Mutational analysis of a minibinder against a Bet v I/major latex protein domain

The target is a Bet v I/major latex protein domain-containing protein from Solanoideae, and the sequence used may represent a single domain of it. The site comprises a strand near the N-terminus, a neighbouring helix and the loop leading into that helix. All structures and binding effects described here are computed, and none is measured.

Target sequence: MGLKGKLISEIEIKGCKDLFHEIFCEKPHHLPNIVPQTIQAVDLHEGDWGTVGSVVNWNYTIEGQEKVVKVVVDDINKEKRLVTFKAFEGHLIEEYKAFKATLHIENEGDNNLVIWTIEYEKQNEEIQEPFSYLQLATNLTKDVDTHHVNQ

The starting design is a 69-residue minibinder: SNMSEEEKEEKRKEYLKKEIEELRKKIKNEKDLKKLLDLLQRLTKAMRKLGDDEIIYVRFGDQKIITIQ

Backbone model:
């Protein structure tokens, strides 16, 4: 039985795709000001904001539990409004041997389609598929979109 | 039992196929996100046991969820 998988969430946003990509790629340290109940801190550990190879520490709440993860920014593509975060340390790695989250944004008529892709390998068969992380990303997307639209 | 290992495997596969069918029906009608995600966990596990690589597509409200194994 396989331990690897991929989860994808697609949701439309009303706000500007460039602002959405900017907040996650270049300015994720602003997220605690928007969604403090979900993201408590985003700190640059190595490199520069918005650069491939930078290392970023995230303090977040999932299922009522405060957790920490350190990610490397693995890929950026401004034309696709794409950024990939590869986890390598923290609570998440206790459950997943490998965990990558990719955001990208496509056009859907007059609106934009935000696509989150989680690629993972579980530590063992008893670990749940990371649907809770997919929903964390999806809920963040909705909250950030609401914030941007209400500005 | 007079059942061969091949016959036991065939019954296990048929049970899993029935389980997958029932989970898909429950998923289609589920209105609670927590319960939906639990059903998706169960469906994914059953499909892995069967070796089923079929992609799962689910719409919940304004969100589309896709699972690949």
């Amino acid at each position: 039985m396989g331990l690897k998988g991929k989860l994808i969430s697609e949701i439309e946003i009303k706000g500007c795709k460039d602002l959405f990509h900017e907040i996650f790629c270049e300015k994720p340290h602003h997220l605690p000001n928007i969604v403090p109940q979900t993201i408590q801190a985003v700190d640059l550990h190595e490199g520069d904001w918005g650069t491939v190879g930078s290392v970023v520490n995230w303090n977040y709440t999932i299922e009522g539990q405060e957790k920490v993860v350190k990610v490397v920014v693995d890929d950026i593509n401004k034309e696709k409004r794409l950024v990939t975060f590869k986890a390598f340390e923290g609570h998440l790695i206790e459950e997943y041997k490998a965990f990558k989250a990719t955001l990208h944004i496509e056009n859907e008529g007059d609106n934009n389609l935000v696509i989150w892709t989680i690629e993972y390998e579980k530590q063992n068969e008893e670990i749940q598929e990371p649907f809770s992380y997919l929903q964390l990303a999806t809920n963040l997307t909705k909250d950030v979109d609401t914030h941007h639209v209400n500005q | 039992s007079n059942m061969s290992e091949e016959e036991k495997e065939e019954k296990r596969k048929e049970y899993l196929k029935k389980e997958i069918e029932e989970l898909r029906k429950k998923i289609k009608n589920e209105k609670d996100l927590k319960k939906l995600l639990d059903l998706l966990q169960r469906l994914t596990k059953a499909m892995r046991k069967l070796g089923d690589d079929e992609i799962i597509y689910v719409r919940f409200g304004d969100q589309k969820i896709i699972t690949i194994q």

The binder's second strand pairs with the target's strand through backbone hydrogen bonds, joining binder Lys64, Ile66 and Ile68 to target Glu10, Ile8 and Lys6, respectively. Its second helix lies against target Phe131, Gln135 and the loop around Glu129. Mutations always refer to the binder. Each mutant is built on and compared with the working design, the best so far, which is initially the starting design.

Gln41Met + Ile65Met gives a large predicted loss. Methionine at 41 still touches target Gln128 and Phe131, but loses the glutamine's contact with Glu129, including a backbone hydrogen bond that it cannot donate. Position 65 only grazes the target in either form, so the missing bond is the more visible explanation, although neither mutation is isolated.

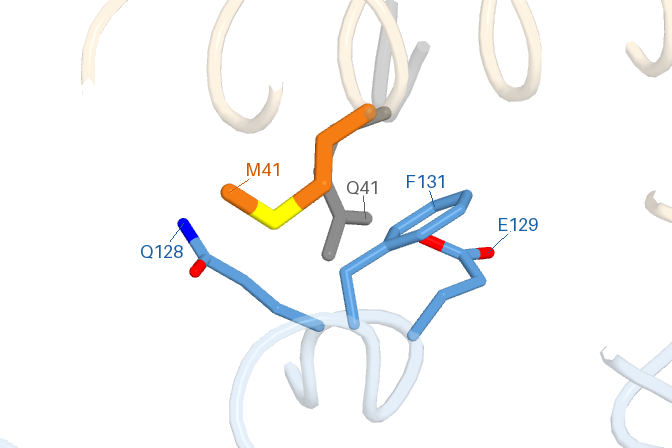
Gln41Met beside target Gln128, Glu129 and Phe131, with the old side chain in gray, the new one in orange and target residues in blue. These views use one predicted model apiece and draw its polar contacts as dashes; some don't hold up in repeat predictions, and the text doesn't count them.

Leu37Phe + Thr44Ile leaves predicted binding about the same. The phenylalanine keeps the leucine's contacts with target Phe131 and Gln135 and adds Leu134, while residue 44 shifts from target Glu129 to Phe131. Binder Arg48 loses its hydrogen bonds to target Lys4 and Tyr120, and binder Gln41 and Gln69 gain bonds to target Glu129 and Tyr120, respectively. These changes may offset one another, and the working design is retained.

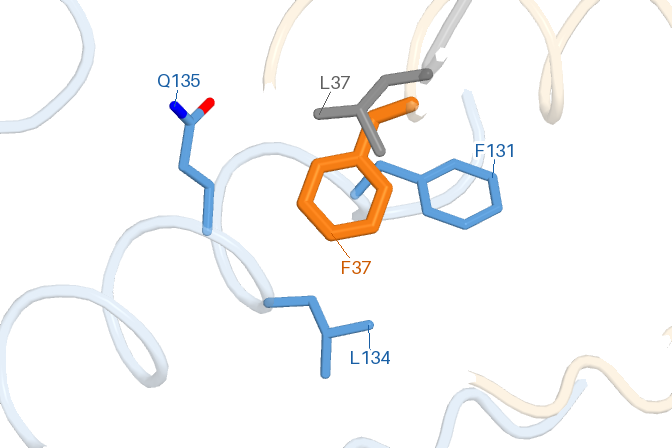
Leu37Phe with target Phe131, Leu134 and Gln135.

Arg48Tyr + Lys49Arg is predicted to diminish binding sharply. Arg48 forms a salt bridge with target Glu129 and hydrogen bonds to Tyr120 and the backbone of Gly2 and Lys4. The uncharged tyrosine engages only target Met1 and Gly2. Since position 49 has no lasting contact before or after, loss of the arginine's network is the likelier cause.

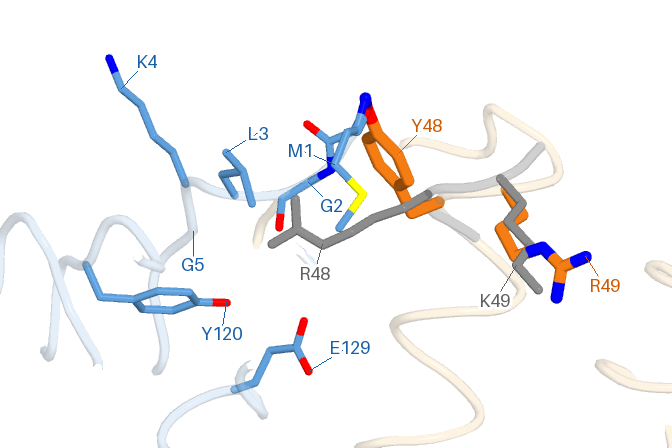
Arg48Tyr + Lys49Arg with target Met1 to Gly5, Tyr120 and Glu129.

With Leu37Ile + Ile68Glu, predicted binding is much weaker. Ile37 still meets target Phe131 and Gln135, and Glu68 preserves the backbone pairing with target Lys6 while adding a salt bridge to it. Binder Arg48 loses its bonds to target Lys4 and Tyr120, but that also happens in the neutral Leu37Phe + Thr44Ile mutant. The contacts therefore leave this result unexplained.

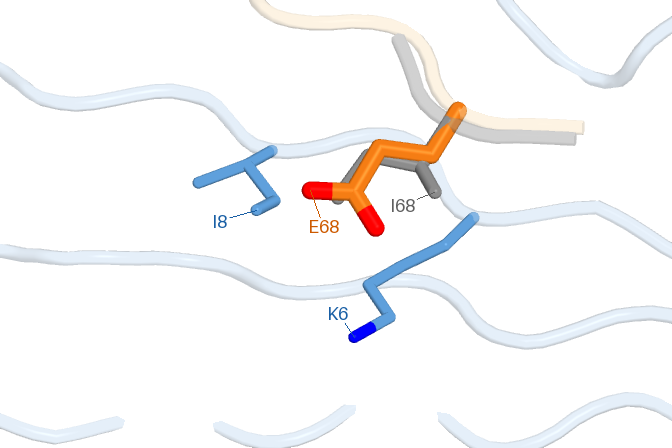
Ile68Glu with target Lys6 and Ile8.

Gln63Phe + Lys64Leu brings a severe predicted loss, and the binder can no longer be placed reliably. In the working design, Gln63 hydrogen-bonds to target Ser9, Gln135 and Thr138, and Lys64 lies against target Glu10. Hydrophobic replacements plausibly suit this polar end of the site poorly.

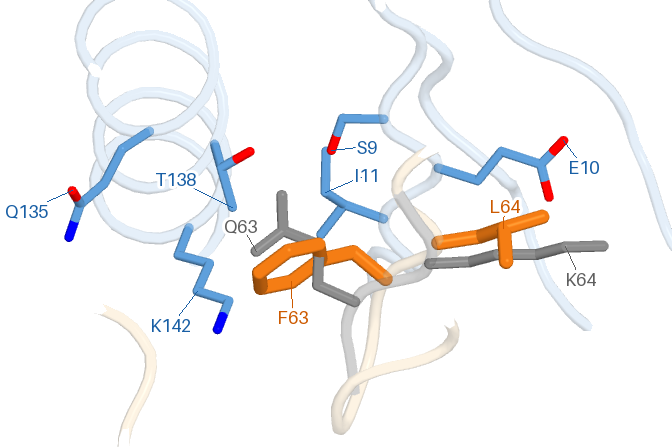
Gln63Phe + Lys64Leu with target Ser9, Glu10, Ile11, Gln135, Thr138 and Lys142.

Predicted binding is far weaker for Leu37Val + Gln41His. The shorter valine retains target Phe131 but no longer reaches Gln135. Histidine touches target Gln128 and hydrogen-bonds to Glu129, yet gives up the glutamine's contact with Phe131. Binder Arg48 again loses its bonds to target Lys4 and Tyr120. Thinner coverage of the target helix may contribute, despite a new contact between binder Ile65 and target Leu134.

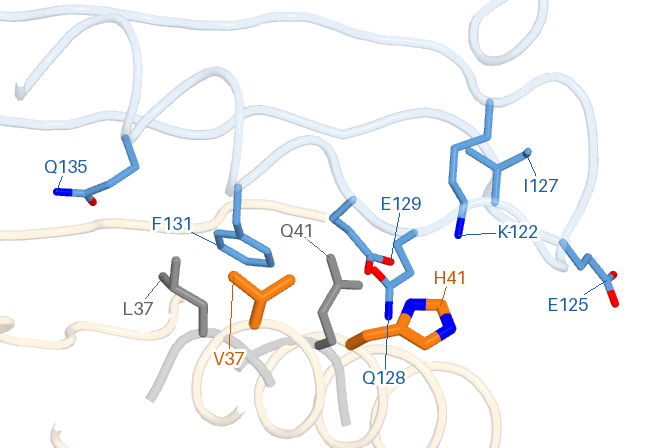
Leu37Val + Gln41His with target residues including Gln128, Glu129, Phe131 and Gln135.

Thr44Val + Lys49Glu is predicted to boost binding, and this mutant becomes the working design. Valine matches threonine in shape but has a methyl group in place of the hydroxyl, and it remains against target Glu129. Glu49 touches target Met1, whereas the lysine had no lasting partner. Either the less polar surface at 44 or the new contact could account for the gain.

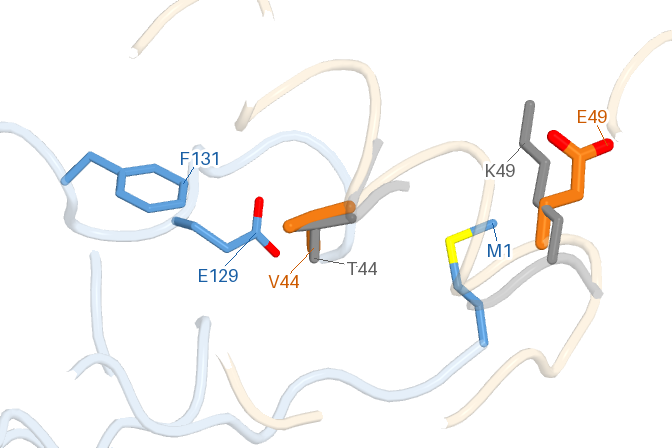
Thr44Val + Lys49Glu with target Met1, Glu129 and Phe131.

Leu40Gln + Ile66Lys yields a large predicted loss, with no dependable model of the complex. In the working design, Leu40 rests against target Phe131 and Ile66 against target Ile8. Both mutations put polar groups opposite hydrophobic partners, which probably disfavours association, although their separate effects are unknown.

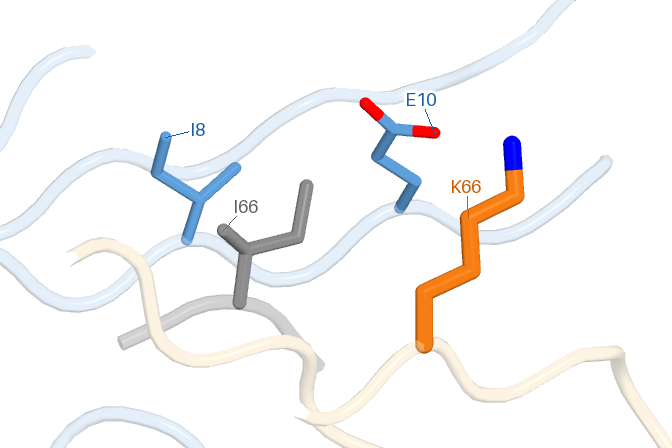
Ile66Lys with target Ile8 and Glu10, the mutant being laid onto the earlier design's pose.

Leu40Ile + Val44Lys is predicted to diminish binding greatly. Ile40 keeps the contact with target Phe131, and Lys44 adds a salt bridge to target Glu129. However, binder Leu37 loses target Gln135, and binder Gln41 loses both target Gln128 and its bond to the Glu129 backbone. The longer lysine or the branched isoleucine may unsettle the helix by more than the new charge pair repays.

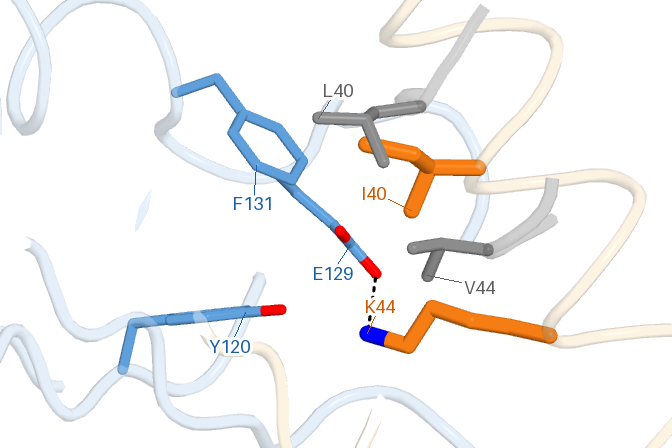
Leu40Ile + Val44Lys with target Tyr120, Glu129 and Phe131.

For Gln41Asn + Ile65Thr, predicted binding is much weaker, and the binder adopts a different pose. Asparagine, a methylene shorter than glutamine, touches only target Phe131 and loses Gln128 and Glu129. Threonine lacks even the marginal contacts of Ile65. The amide at 41 may need glutamine's reach, though the altered pose makes attribution uncertain.

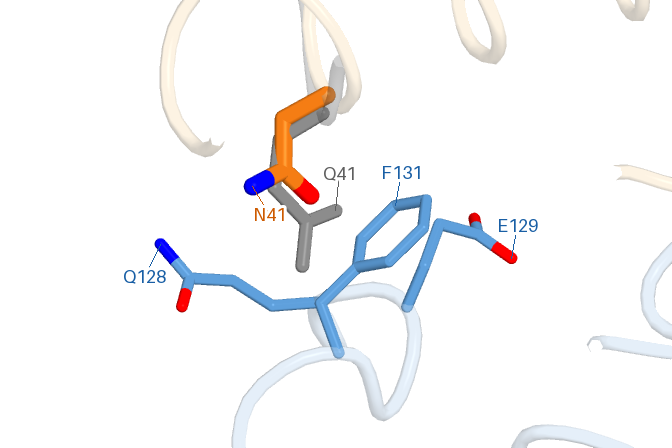
Gln41Asn with target Gln128, Glu129 and Phe131.

Leu33Ile + Gln69Ile gives a predicted gain and is carried forward as the working design. Residue 33 touches target Gln135 both before and after. At the binder's C-terminus, Gln69 skims target Lys4 and Gly5, while Ile69 skims Lys4, Tyr120 and Glu129. Isoleucine's preference for strands might help here, but such faint contacts do not explain the improvement.

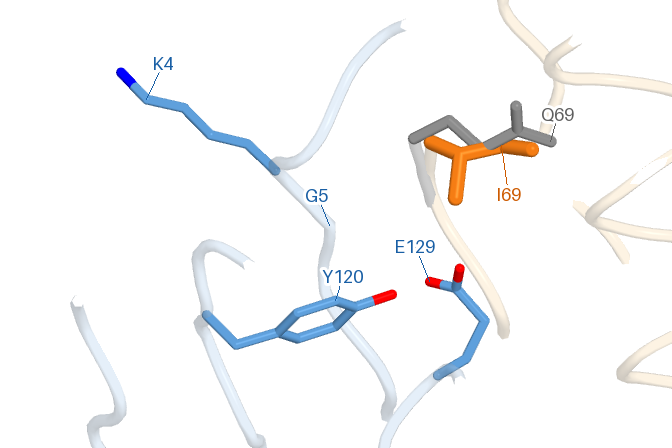
Gln69Ile with target Lys4, Gly5, Tyr120 and Glu129.

Ile33Tyr + Ile66Leu results in a predicted loss. Tyr33 still meets target Gln135, and Leu66 retains both side-chain contact and backbone pairing with target Ile8. Nearby, binder Gln63 loses its hydrogen bond to target Gln135 and takes over the contact with target Ile11 from binder Asp62. The bulky tyrosine may disturb the surroundings of Gln135, or leucine may suit the strand less well.

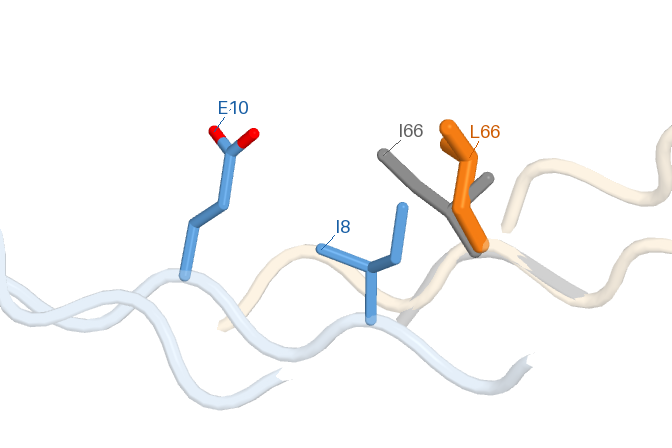
Ile66Leu with target Ile8 and Glu10.

Predicted binding is also weaker with Gln41Glu + Ile66Leu. Glutamate keeps the modelled bond to the backbone of target Glu129, but loses target Phe131 and brings a negative charge close to Glu129, where repulsion is likely. Leu66 again preserves the contacts with target Ile8. It appears in both this mutant and the previous one, so it may share responsibility, but it is never tested alone.

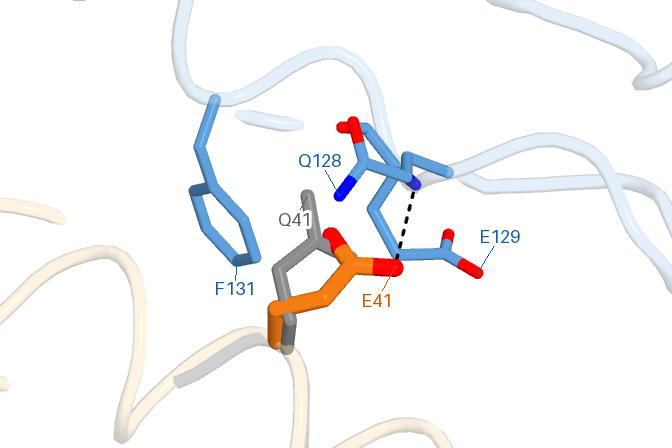
Gln41Glu with target Gln128, Glu129 and Phe131.

Leu37Ala + Leu40Tyr leads to a steep predicted loss and leaves the binder's position uncertain. Both leucines lie against target Phe131 in the working design, and Leu37 also reaches target Gln135. Alanine presumably leaves a gap, while tyrosine may be too large for the adjoining space.

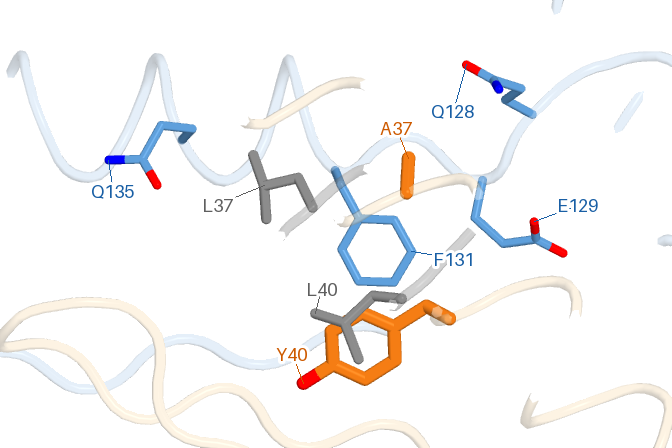
Leu37Ala + Leu40Tyr with target Gln128, Glu129, Phe131 and Gln135.

Gln63Met + Lys64Arg is predicted to diminish binding. Methionine stays against target Thr138 but forfeits the hydrogen bonds to Ser9, Gln135 and Thr138, and binder Ile33 loses target Gln135. Arg64 keeps the backbone pairing with target Glu10 and forms a salt bridge with it, which apparently does not compensate. Together with the phenylalanine mutant, this suggests that position 63 needs a polar side chain.

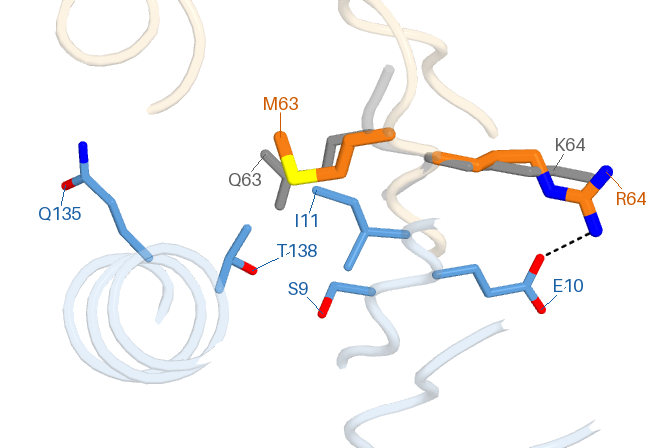
Gln63Met + Lys64Arg with target Ser9, Glu10, Ile11, Gln135 and Thr138.

Val44Arg + Arg48Gln produces a large predicted loss. In the working design Val44 now touches both target Glu129 and Phe131, whereas Arg44 touches only Glu129. Gln48 merely brushes the target, without the arginine's salt bridge or hydrogen bonds, and binder Ile66 loses side-chain contact with target Ile8. An arginine placed a helical turn earlier thus seems unable to stand in for Arg48.

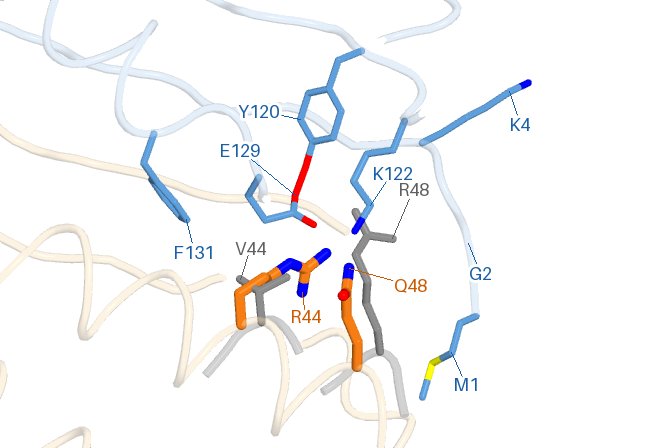
Val44Arg + Arg48Gln with target Met1, Gly2, Lys4, Tyr120, Lys122, Glu129 and Phe131.

The best design overall carries Leu33Ile + Thr44Val + Lys49Glu + Gln69Ile. Its predicted binding is stronger than that of the starting design, and its interface is modelled with confidence.

Final sequence: SNMSEEEKEEKRKEYLKKEIEELRKKIKNEKDIKKLLDLLQRLVKAMRELGDDEIIYVRFGDQKIITII

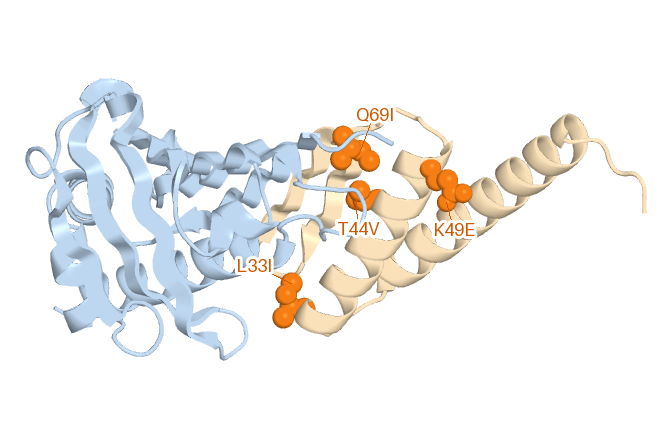
The whole final complex, with the target in pale blue, the binder in pale orange and side chains that differ from the start as orange spheres.

Because every mutant combines two mutations, preferences at single positions remain inferences. The predictions favour a binder strand that pairs with target Lys6, Ile8 and Glu10, with isoleucines at 66 and 68, alongside a helix that covers target Phe131 with Leu37, Leu40 and a compact nonpolar residue such as Val44. Phenylalanine at 37 appears tolerated, at least together with Ile44. Polar side chains anchor this surface: binder Gln41 at the backbone of target Glu129, binder Arg48 among target Glu129, Tyr120 and the N-terminal backbone, and binder Gln63 among target Ser9, Gln135 and Thr138. At the margins, the predictions favour binder Ile33 with Ile69, and Glu49 in combination with Val44. They disfavour replacing the polar anchors, shrinking residue 37, placing polar groups at 40 and 66, and putting long basic side chains at 44. None of the mutants that add a salt bridge improves predicted binding, so preserving the existing fit and hydrogen bonds appears to matter more than adding charge pairs.